# Nanobody variants against a VOC domain-containing protein

Target, a VOC domain-containing protein: MNLNQITVAVTDVPRAIRFYQQLGLQLIVESLPDYARFCCPDGQASFSLSRAEQVPASQTLIYFECAELDQTVARLQAQGIEFSMLPTDQPWLWREAYLQDPDGNPLCLYHAGENRLNPPWRLN

Starting nanobody, numbered sequentially along the chain: QLQLVESGGGLVQAGGSMRLSCAASGSIIGKLMGWHRQAPGKQRELVAAIIRDFTLYDDSVKGRFTISRDNTKNTVYLQMNSLKVEDTAVYYCARHIEPIPRLTYWGQGTQVTVSS

Backbone model:
Amino acid sequence: MNLNQITVAVTDVPRAIRFYQQLGLQLIVESLPDYARFCCPDGQASFSLSRAEQVPASQTLIYFECAELDQTVARLQAQGIEFSMLPTDQPWLWREAYLQDPDGNPLCLYHAGENRLNPPWRLN
Amino acid sequence: QLQLVESGGGLVQAGGSMRLSCAASGSIIGKLMGWHRQAPGKQRELVAAIIRDFTLYDDSVKGRFTISRDNTKNTVYLQMNSLKVEDTAVYYCARHIEPIPRLTYWGQGTQVTVSS
């Protein structure tokens, strides 16, 4: 099986569309006010927004890999996006930056290269 | 809840050696363990990390510091040789929960002071 689609709850689908387009996702399906779907242009995954009256706190993190993480973060900051953690190298050999979407959904922009699937401590 | 207790810090002259220990309240097998340090007025920085047979060192300590572990004692060690004044810091043991930095378990720290 292949994990290649995630749906995220938002209170305002048009507002969330503007945010995720700003991140670089491409809108491919729209059924306002309830639904939108994007493709992730650097891969094969899709990403969807579903309208909800409330967006409860979530412990689920959604990760978007960036080929040029620091440049992407700098561009988004210049456009007014706030980050809770700027790009930082982690001991698991990923470089990560943390932010939220307009509804408080937690997001991580990162770069890991070969270390996403093949860290030196990979099982088998 | 995992608890980490550091020991072995103290005062040492430059060029000397010291071994820090970090006793964990549970198994460390297969877990990403690390040593960080924080000098006065500076941010906490990674010194060394270990998971299984992989080790990682900050460039400033390569060849002088060695991280190791004893799985039967649930203990991580930092052997520090050829100590320099700039190694003076509070040293913290960490258990990292990949890939979420804010979920790291930290010890209380042990002071290492290197005098000239």

All structures and binding changes described here are computed predictions, not measurements.

## Round 1

What does Phe54→His, in the nanobody's CDR2, do to the starting design?

Result: Predicted affinity decreases. Phe54 rests against the target's Leu93, Pro120 and Trp121, while the variant has no reliable pose. Histidine is probably too polar or too small for this hydrophobic patch.

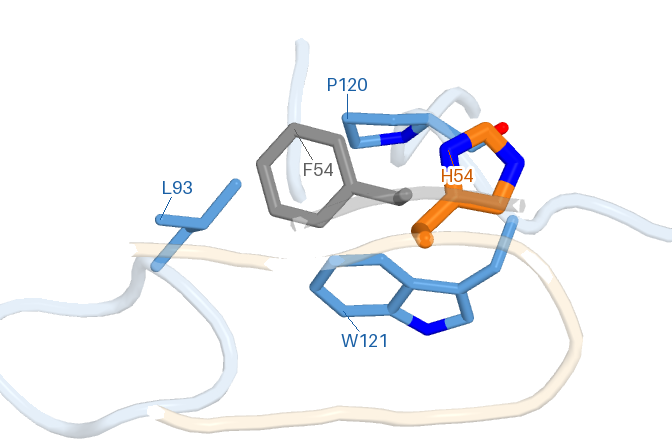
Phe54→His beside target Leu93, Pro120 and Trp121, with the old side chain gray, the new one orange and target residues blue. Each close-up shows one of several predicted models, with close polar atoms joined by dashes; some don't hold up in repeat predictions, and the text doesn't count them.

## Round 2

How does the starting design respond to Leu32→Ile in CDR1 with Pro99→Arg in CDR3?

Result: The modelled interaction gets weaker. Leu32 touches target Pro91 and Trp92. Pro99 sits among target Tyr63, Trp92 and Trp94, and its backbone hydrogen-bonds to target Tyr98. Charged, flexible arginine may suit that site poorly, but the variant's placement is uncertain and either mutation could be responsible.

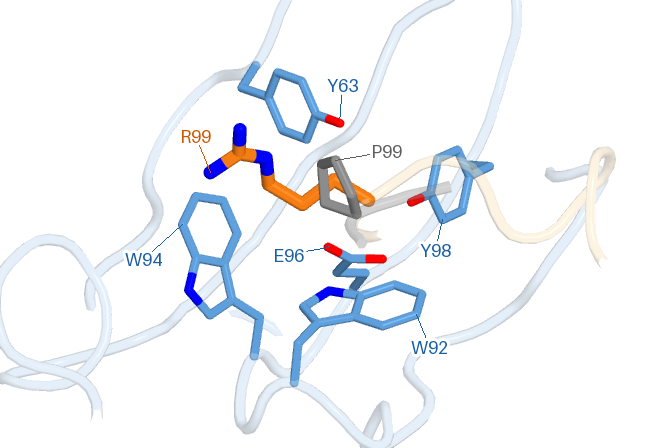
Pro99→Arg with target Tyr63, Trp92, Trp94 and Tyr98.

## Round 3

What follows from Leu32→Tyr alone?

Result: This mutation is expected to reduce affinity. No dependable pose shows what becomes of leucine's contacts with target Pro91 and Trp92. Tyrosine's polar hydroxyl may be hard to accommodate against these nonpolar rings.

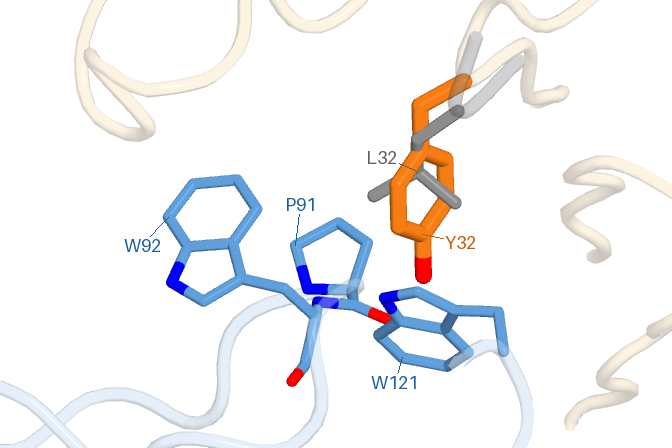
Leu32→Tyr near target Pro91, Trp92 and Trp121.

## Round 4

What happens when Ile51→Leu in CDR2 accompanies Glu98→Val in CDR3?

Result: The predicted effect is negative, so the starting design remains the current lead. Ile51 lies against target Trp121, and Glu98 against target Trp92. One mutation moves a side-chain branch, while the other shortens a side chain and removes its charge. Without a trustworthy pose, the cause stays unclear.

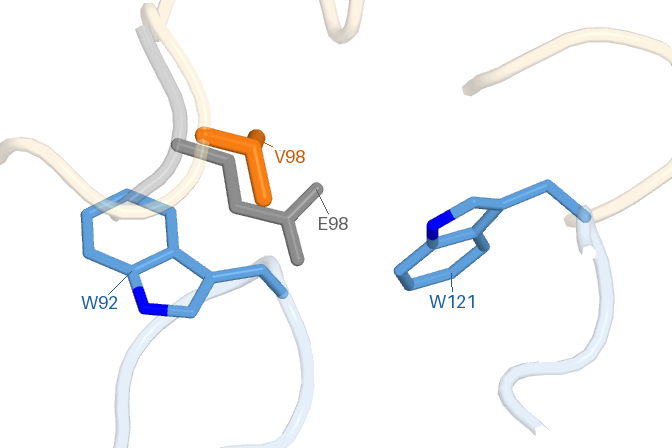
Glu98→Val beside target Trp92 and Trp121.

## Round 5

How do the CDR3 mutations His96→Tyr and Ile100→Val fare together?

Result: Predicted affinity increases, and this variant becomes the current lead. Tyr96 keeps histidine's contacts with target Pro91 and Trp92, and Val100 keeps isoleucine's with target Leu61. The larger ring may cover its partners more fully, but the unchanged contacts do not reveal which mutation helps.

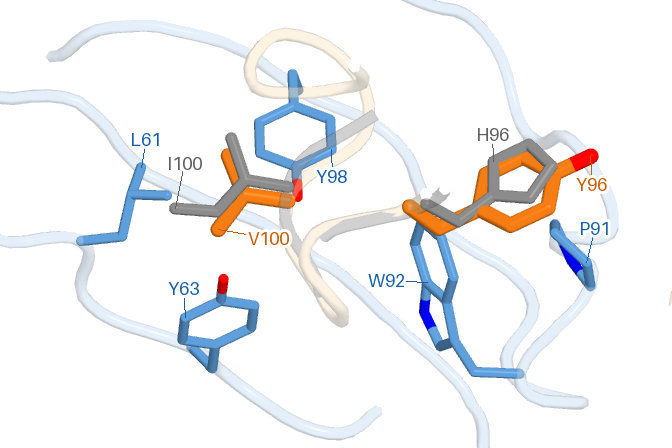
His96→Tyr and Ile100→Val with target Leu61, Pro91 and Trp92.

## Round 6

What comes of the reversal Val100→Ile combined with its CDR3 neighbour Pro101→Ala?

Result: Predicted affinity stays about the same, and neither mutation is kept. Position 100 still meets target Leu61. Ala101 retains proline's contacts with target Met85, Trp92 and Tyr98 but loses Gln90. Unlike proline, alanine has a backbone NH, and its backbone now hydrogen-bonds to target Tyr98. The binder's Pro99 also gains a backbone hydrogen bond to target Tyr63. These gains and losses may cancel.

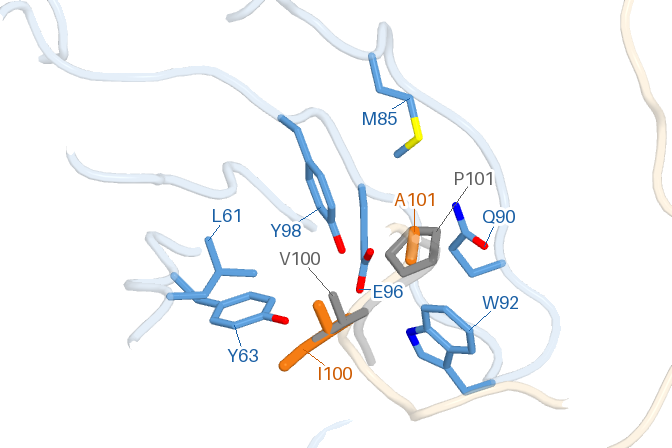
Val100→Ile and Pro101→Ala among target Leu61, Tyr63, Met85, Gln90 and Tyr98.

## Round 7

What if both CDR3 prolines change, through Pro99→Lys and Pro101→His?

Result: The modelled interaction weakens. Lys99 only grazes target Tyr63 and Trp94, losing proline's packing against Trp92 and backbone bond to Tyr98. His101 makes no lasting contact where proline met target Met85, Gln90, Trp92 and Tyr98. Larger, polar side chains seem to fit this aromatic surface poorly.

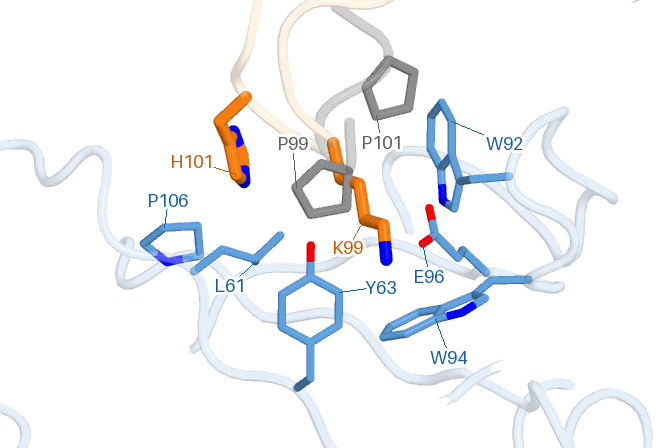
Pro99→Lys and Pro101→His near target Tyr63, Trp92 and Trp94, with the old binder laid onto the new pose.

## Round 8

Which way do Phe54→Leu and Tyr96→Met move the prediction?

Result: Predicted affinity decreases sharply. In the current lead, Phe54 covers target Leu93, Pro120 and Trp121, and Tyr96 covers target Pro91 and Trp92. The variant cannot be placed with confidence. Both replacements are hydrophobic, which suggests that a flat ring matters in at least one position.

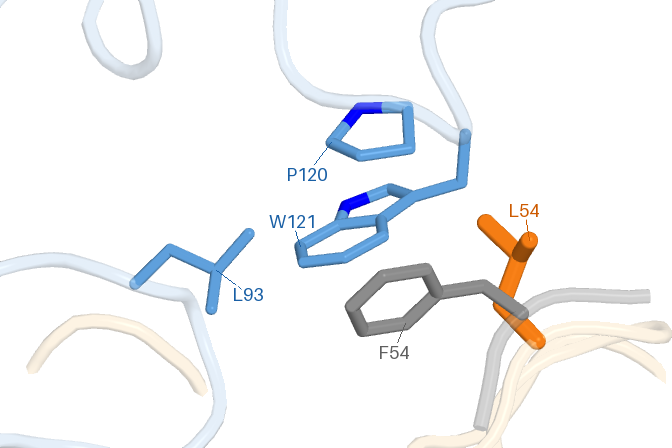
Phe54→Leu with target Leu93, Pro120 and Trp121.

## Round 9

What is the effect of Val100→Thr on its own?

Result: The predicted effect is about neutral, and the current lead keeps valine. Threonine has a similar shape and also touches target Leu61, while the binder's Pro99 adds a backbone hydrogen bond to target Trp92. Position 100 appears to tolerate a hydroxyl on a small branched side chain.

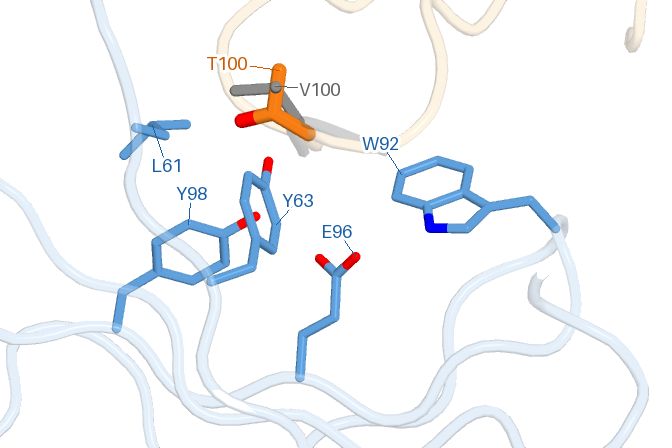
Val100→Thr near target Leu61, Tyr63 and Trp92.

## Round 10

How does the current lead respond to Phe54→Ile with Tyr96→Thr?

Result: The pair is expected to reduce affinity greatly. Smaller branched side chains replace the rings that meet target Leu93, Pro120 and Trp121 in one patch and Pro91 and Trp92 in the other. No reliable pose emerges, so lost aromatic packing is an inference, though it agrees with round 8.

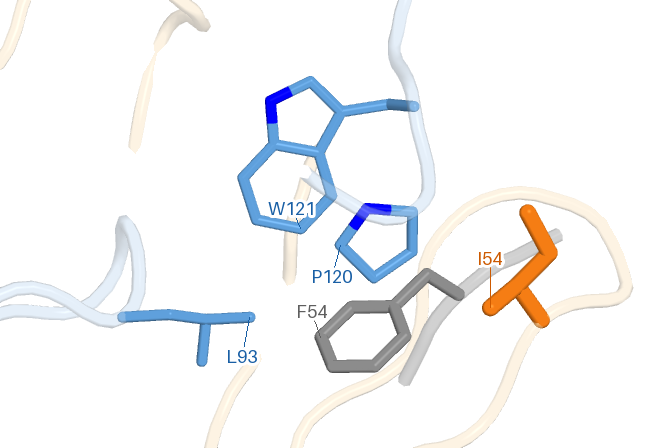
Phe54→Ile beside target Leu93, Pro120 and Trp121.

## Round 11

What does Leu32→Phe do in CDR1?

Result: The modelled interaction gets stronger, and Phe32 joins the current lead. It keeps leucine's contacts with target Pro91 and Trp92 and also reaches Trp121, although the binder's framework Leu46 loses touch with Pro91. The broader nonpolar contact probably explains the gain. Tyrosine's setback in round 3 may then reflect its hydroxyl, though that variant also differed at positions 96 and 100.

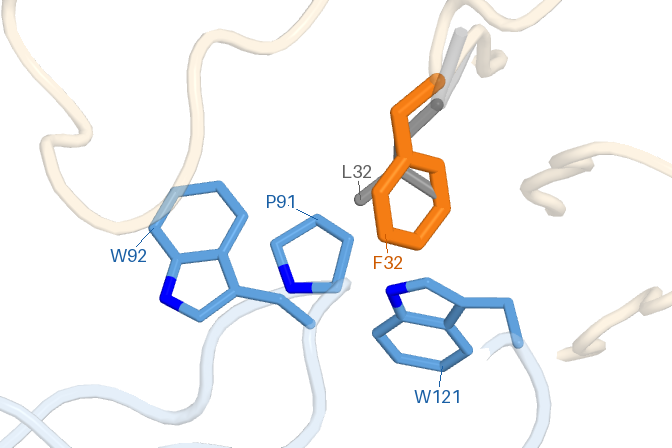
Leu32→Phe with target Pro91, Trp92 and Trp121.

## Round 12

What does Pro99→Phe do in CDR3?

Result: The predicted effect is strongly negative. Phe99 touches target Trp92 and Trp121 but gives up Tyr63, Trp94 and the backbone hydrogen bond to Tyr98. Hydrophobicity alone seems insufficient here: proline's compact ring probably both fits the site and holds the loop in shape.

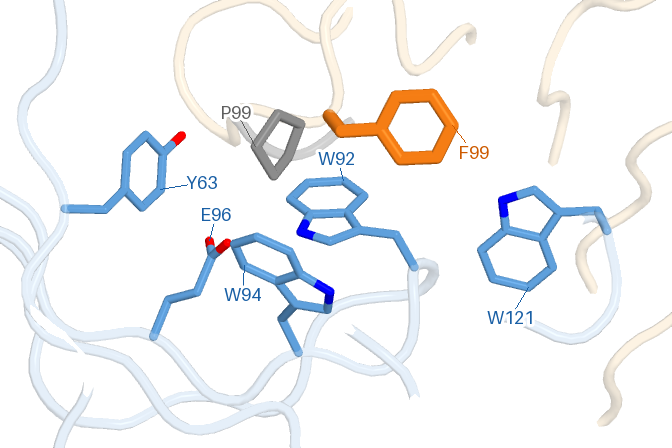
Pro99→Phe among target Tyr63, Trp92, Trp94 and Trp121.

## Round 13

How do Ile51→Leu and Leu56→Gly, both in CDR2, affect the design?

Result: The modelled interaction gets much weaker. Leu51 still meets target Trp121, and the binder's Leu46 regains target Pro91, but Gly56 loses leucine's hold on target Pro91 and Leu93. Removing that side chain and loosening the backbone is the likelier cause, although neither mutation is tested alone.

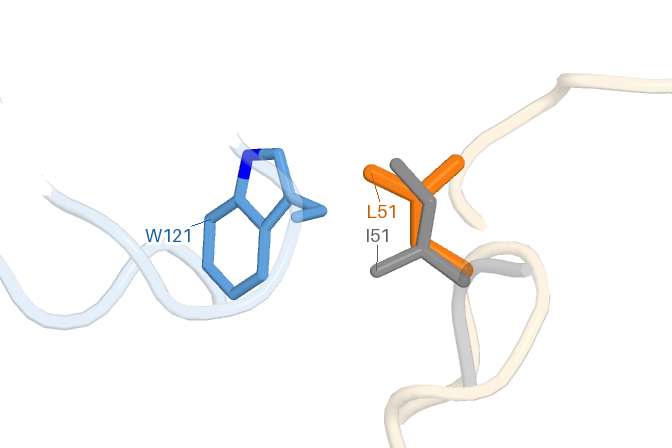
Ile51→Leu beside target Trp121.

## Round 14

What happens with Arg52→Phe in CDR2 plus Val100→Phe in CDR3?

Result: Predicted affinity decreases steeply. Arg52 only brushes target Trp121, Arg122 and Leu123, while Val100 rests on target Leu61. A bulky ring at position 100 may crowd the interface, but the variant's pose is uncertain and position 52 could also contribute.

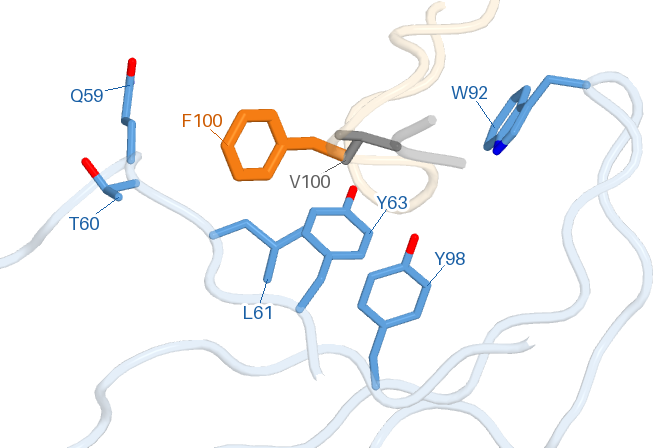
Val100→Phe near target Gln59, Thr60, Leu61 and Tyr63.

## Round 15

What follows from Pro101→Ala together with Arg102→Tyr in CDR3?

Result: The pair is expected to enhance affinity greatly, and both mutations enter the current lead. Arg102 had no stable contact, whereas Tyr102 lies against target Leu61 and Tyr98. Ala101 again loses target Gln90, keeps Met85, Trp92 and Tyr98, and adds a backbone bond to Tyr98. The backbone bond from binder Pro99 to target Tyr63 also reappears. Those bonds brought no net gain in round 6, which points toward the new ring's packing, though it may depend on Ala101.

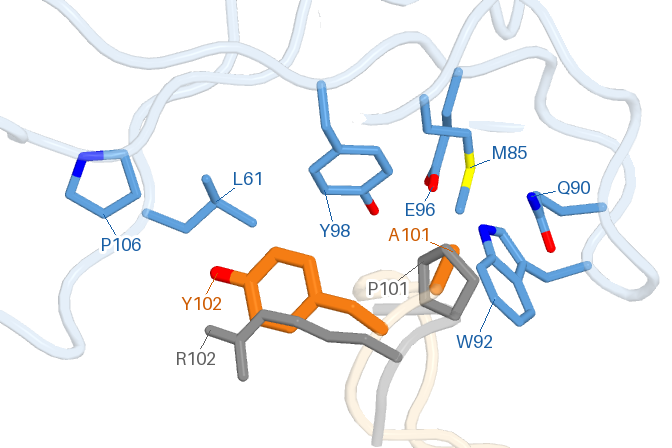
Pro101→Ala and Arg102→Tyr with target Leu61, Met85, Trp92 and Tyr98.

## Round 16

How do Leu56→Asp in CDR2 and Pro99→Gln in CDR3 fare?

Result: Predicted affinity decreases by a large margin, and the current lead stands. Asp56 loses target Pro91 and scarcely reaches Leu93, a nonpolar patch likely to disfavour a charge. Gln99 keeps target Trp92, Trp94 and the backbone bond to Tyr63, but loses the packing against Tyr63 and the bond to Tyr98. Both mutations may contribute.

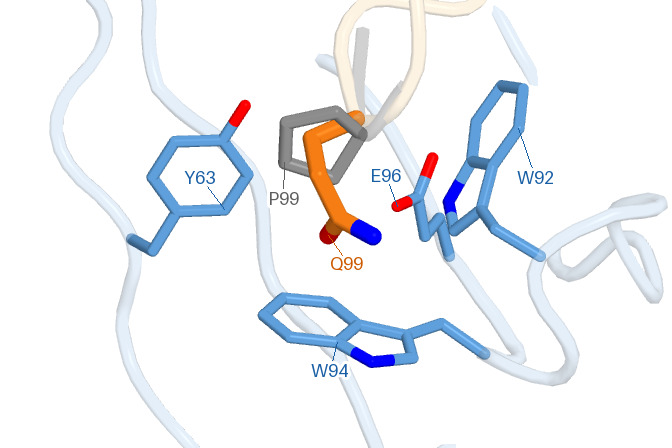
Pro99→Gln beside target Tyr63, Trp92, Trp94 and Glu96.

## The best design

The round 15 variant is best overall, with far higher predicted affinity than the start and a confidently modelled interface. It carries Leu32→Phe, His96→Tyr, Ile100→Val, Pro101→Ala and Arg102→Tyr.

Final sequence: QLQLVESGGGLVQAGGSMRLSCAASGSIIGKFMGWHRQAPGKQRELVAAIIRDFTLYDDSVKGRFTISRDNTKNTVYLQMNSLKVEDTAVYYCARYIEPVAYLTYWGQGTQVTVSS

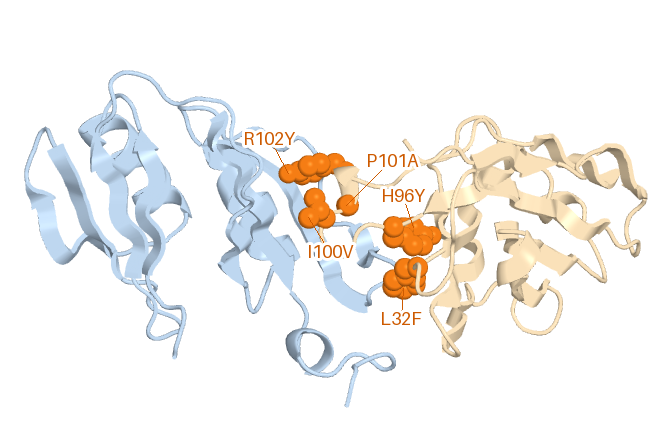
The whole final complex, with the target pale blue, the binder pale orange and side chains that differ from the start as orange spheres.

## What this target wants from a binder

The predictions favour aromatic rings against the target's prolines and tryptophans. Binder Phe32 and Tyr96 cover target Pro91 and Trp92, Phe32 also reaches Trp121, and binder Phe54 covers target Pro120 and Trp121. The binder's aliphatic Leu46, Ile51 and Leu56 extend this packing, and its Glu98 hydrogen-bonds to target Trp121.

In CDR3, they favour proline at 99, a small branched residue at 100, and alanine at 101 paired with tyrosine at 102. This stretch offers backbone hydrogen bonds to target Tyr63 and Tyr98 while covering Leu61.

The predictions argue against replacing the binder's Pro99 or Phe54, or placing tyrosine at 32. On the less certain evidence of paired mutations, they also disfavour nonaromatic residues at 96, glycine or aspartate at 56, and bulky rings at 100 or 101.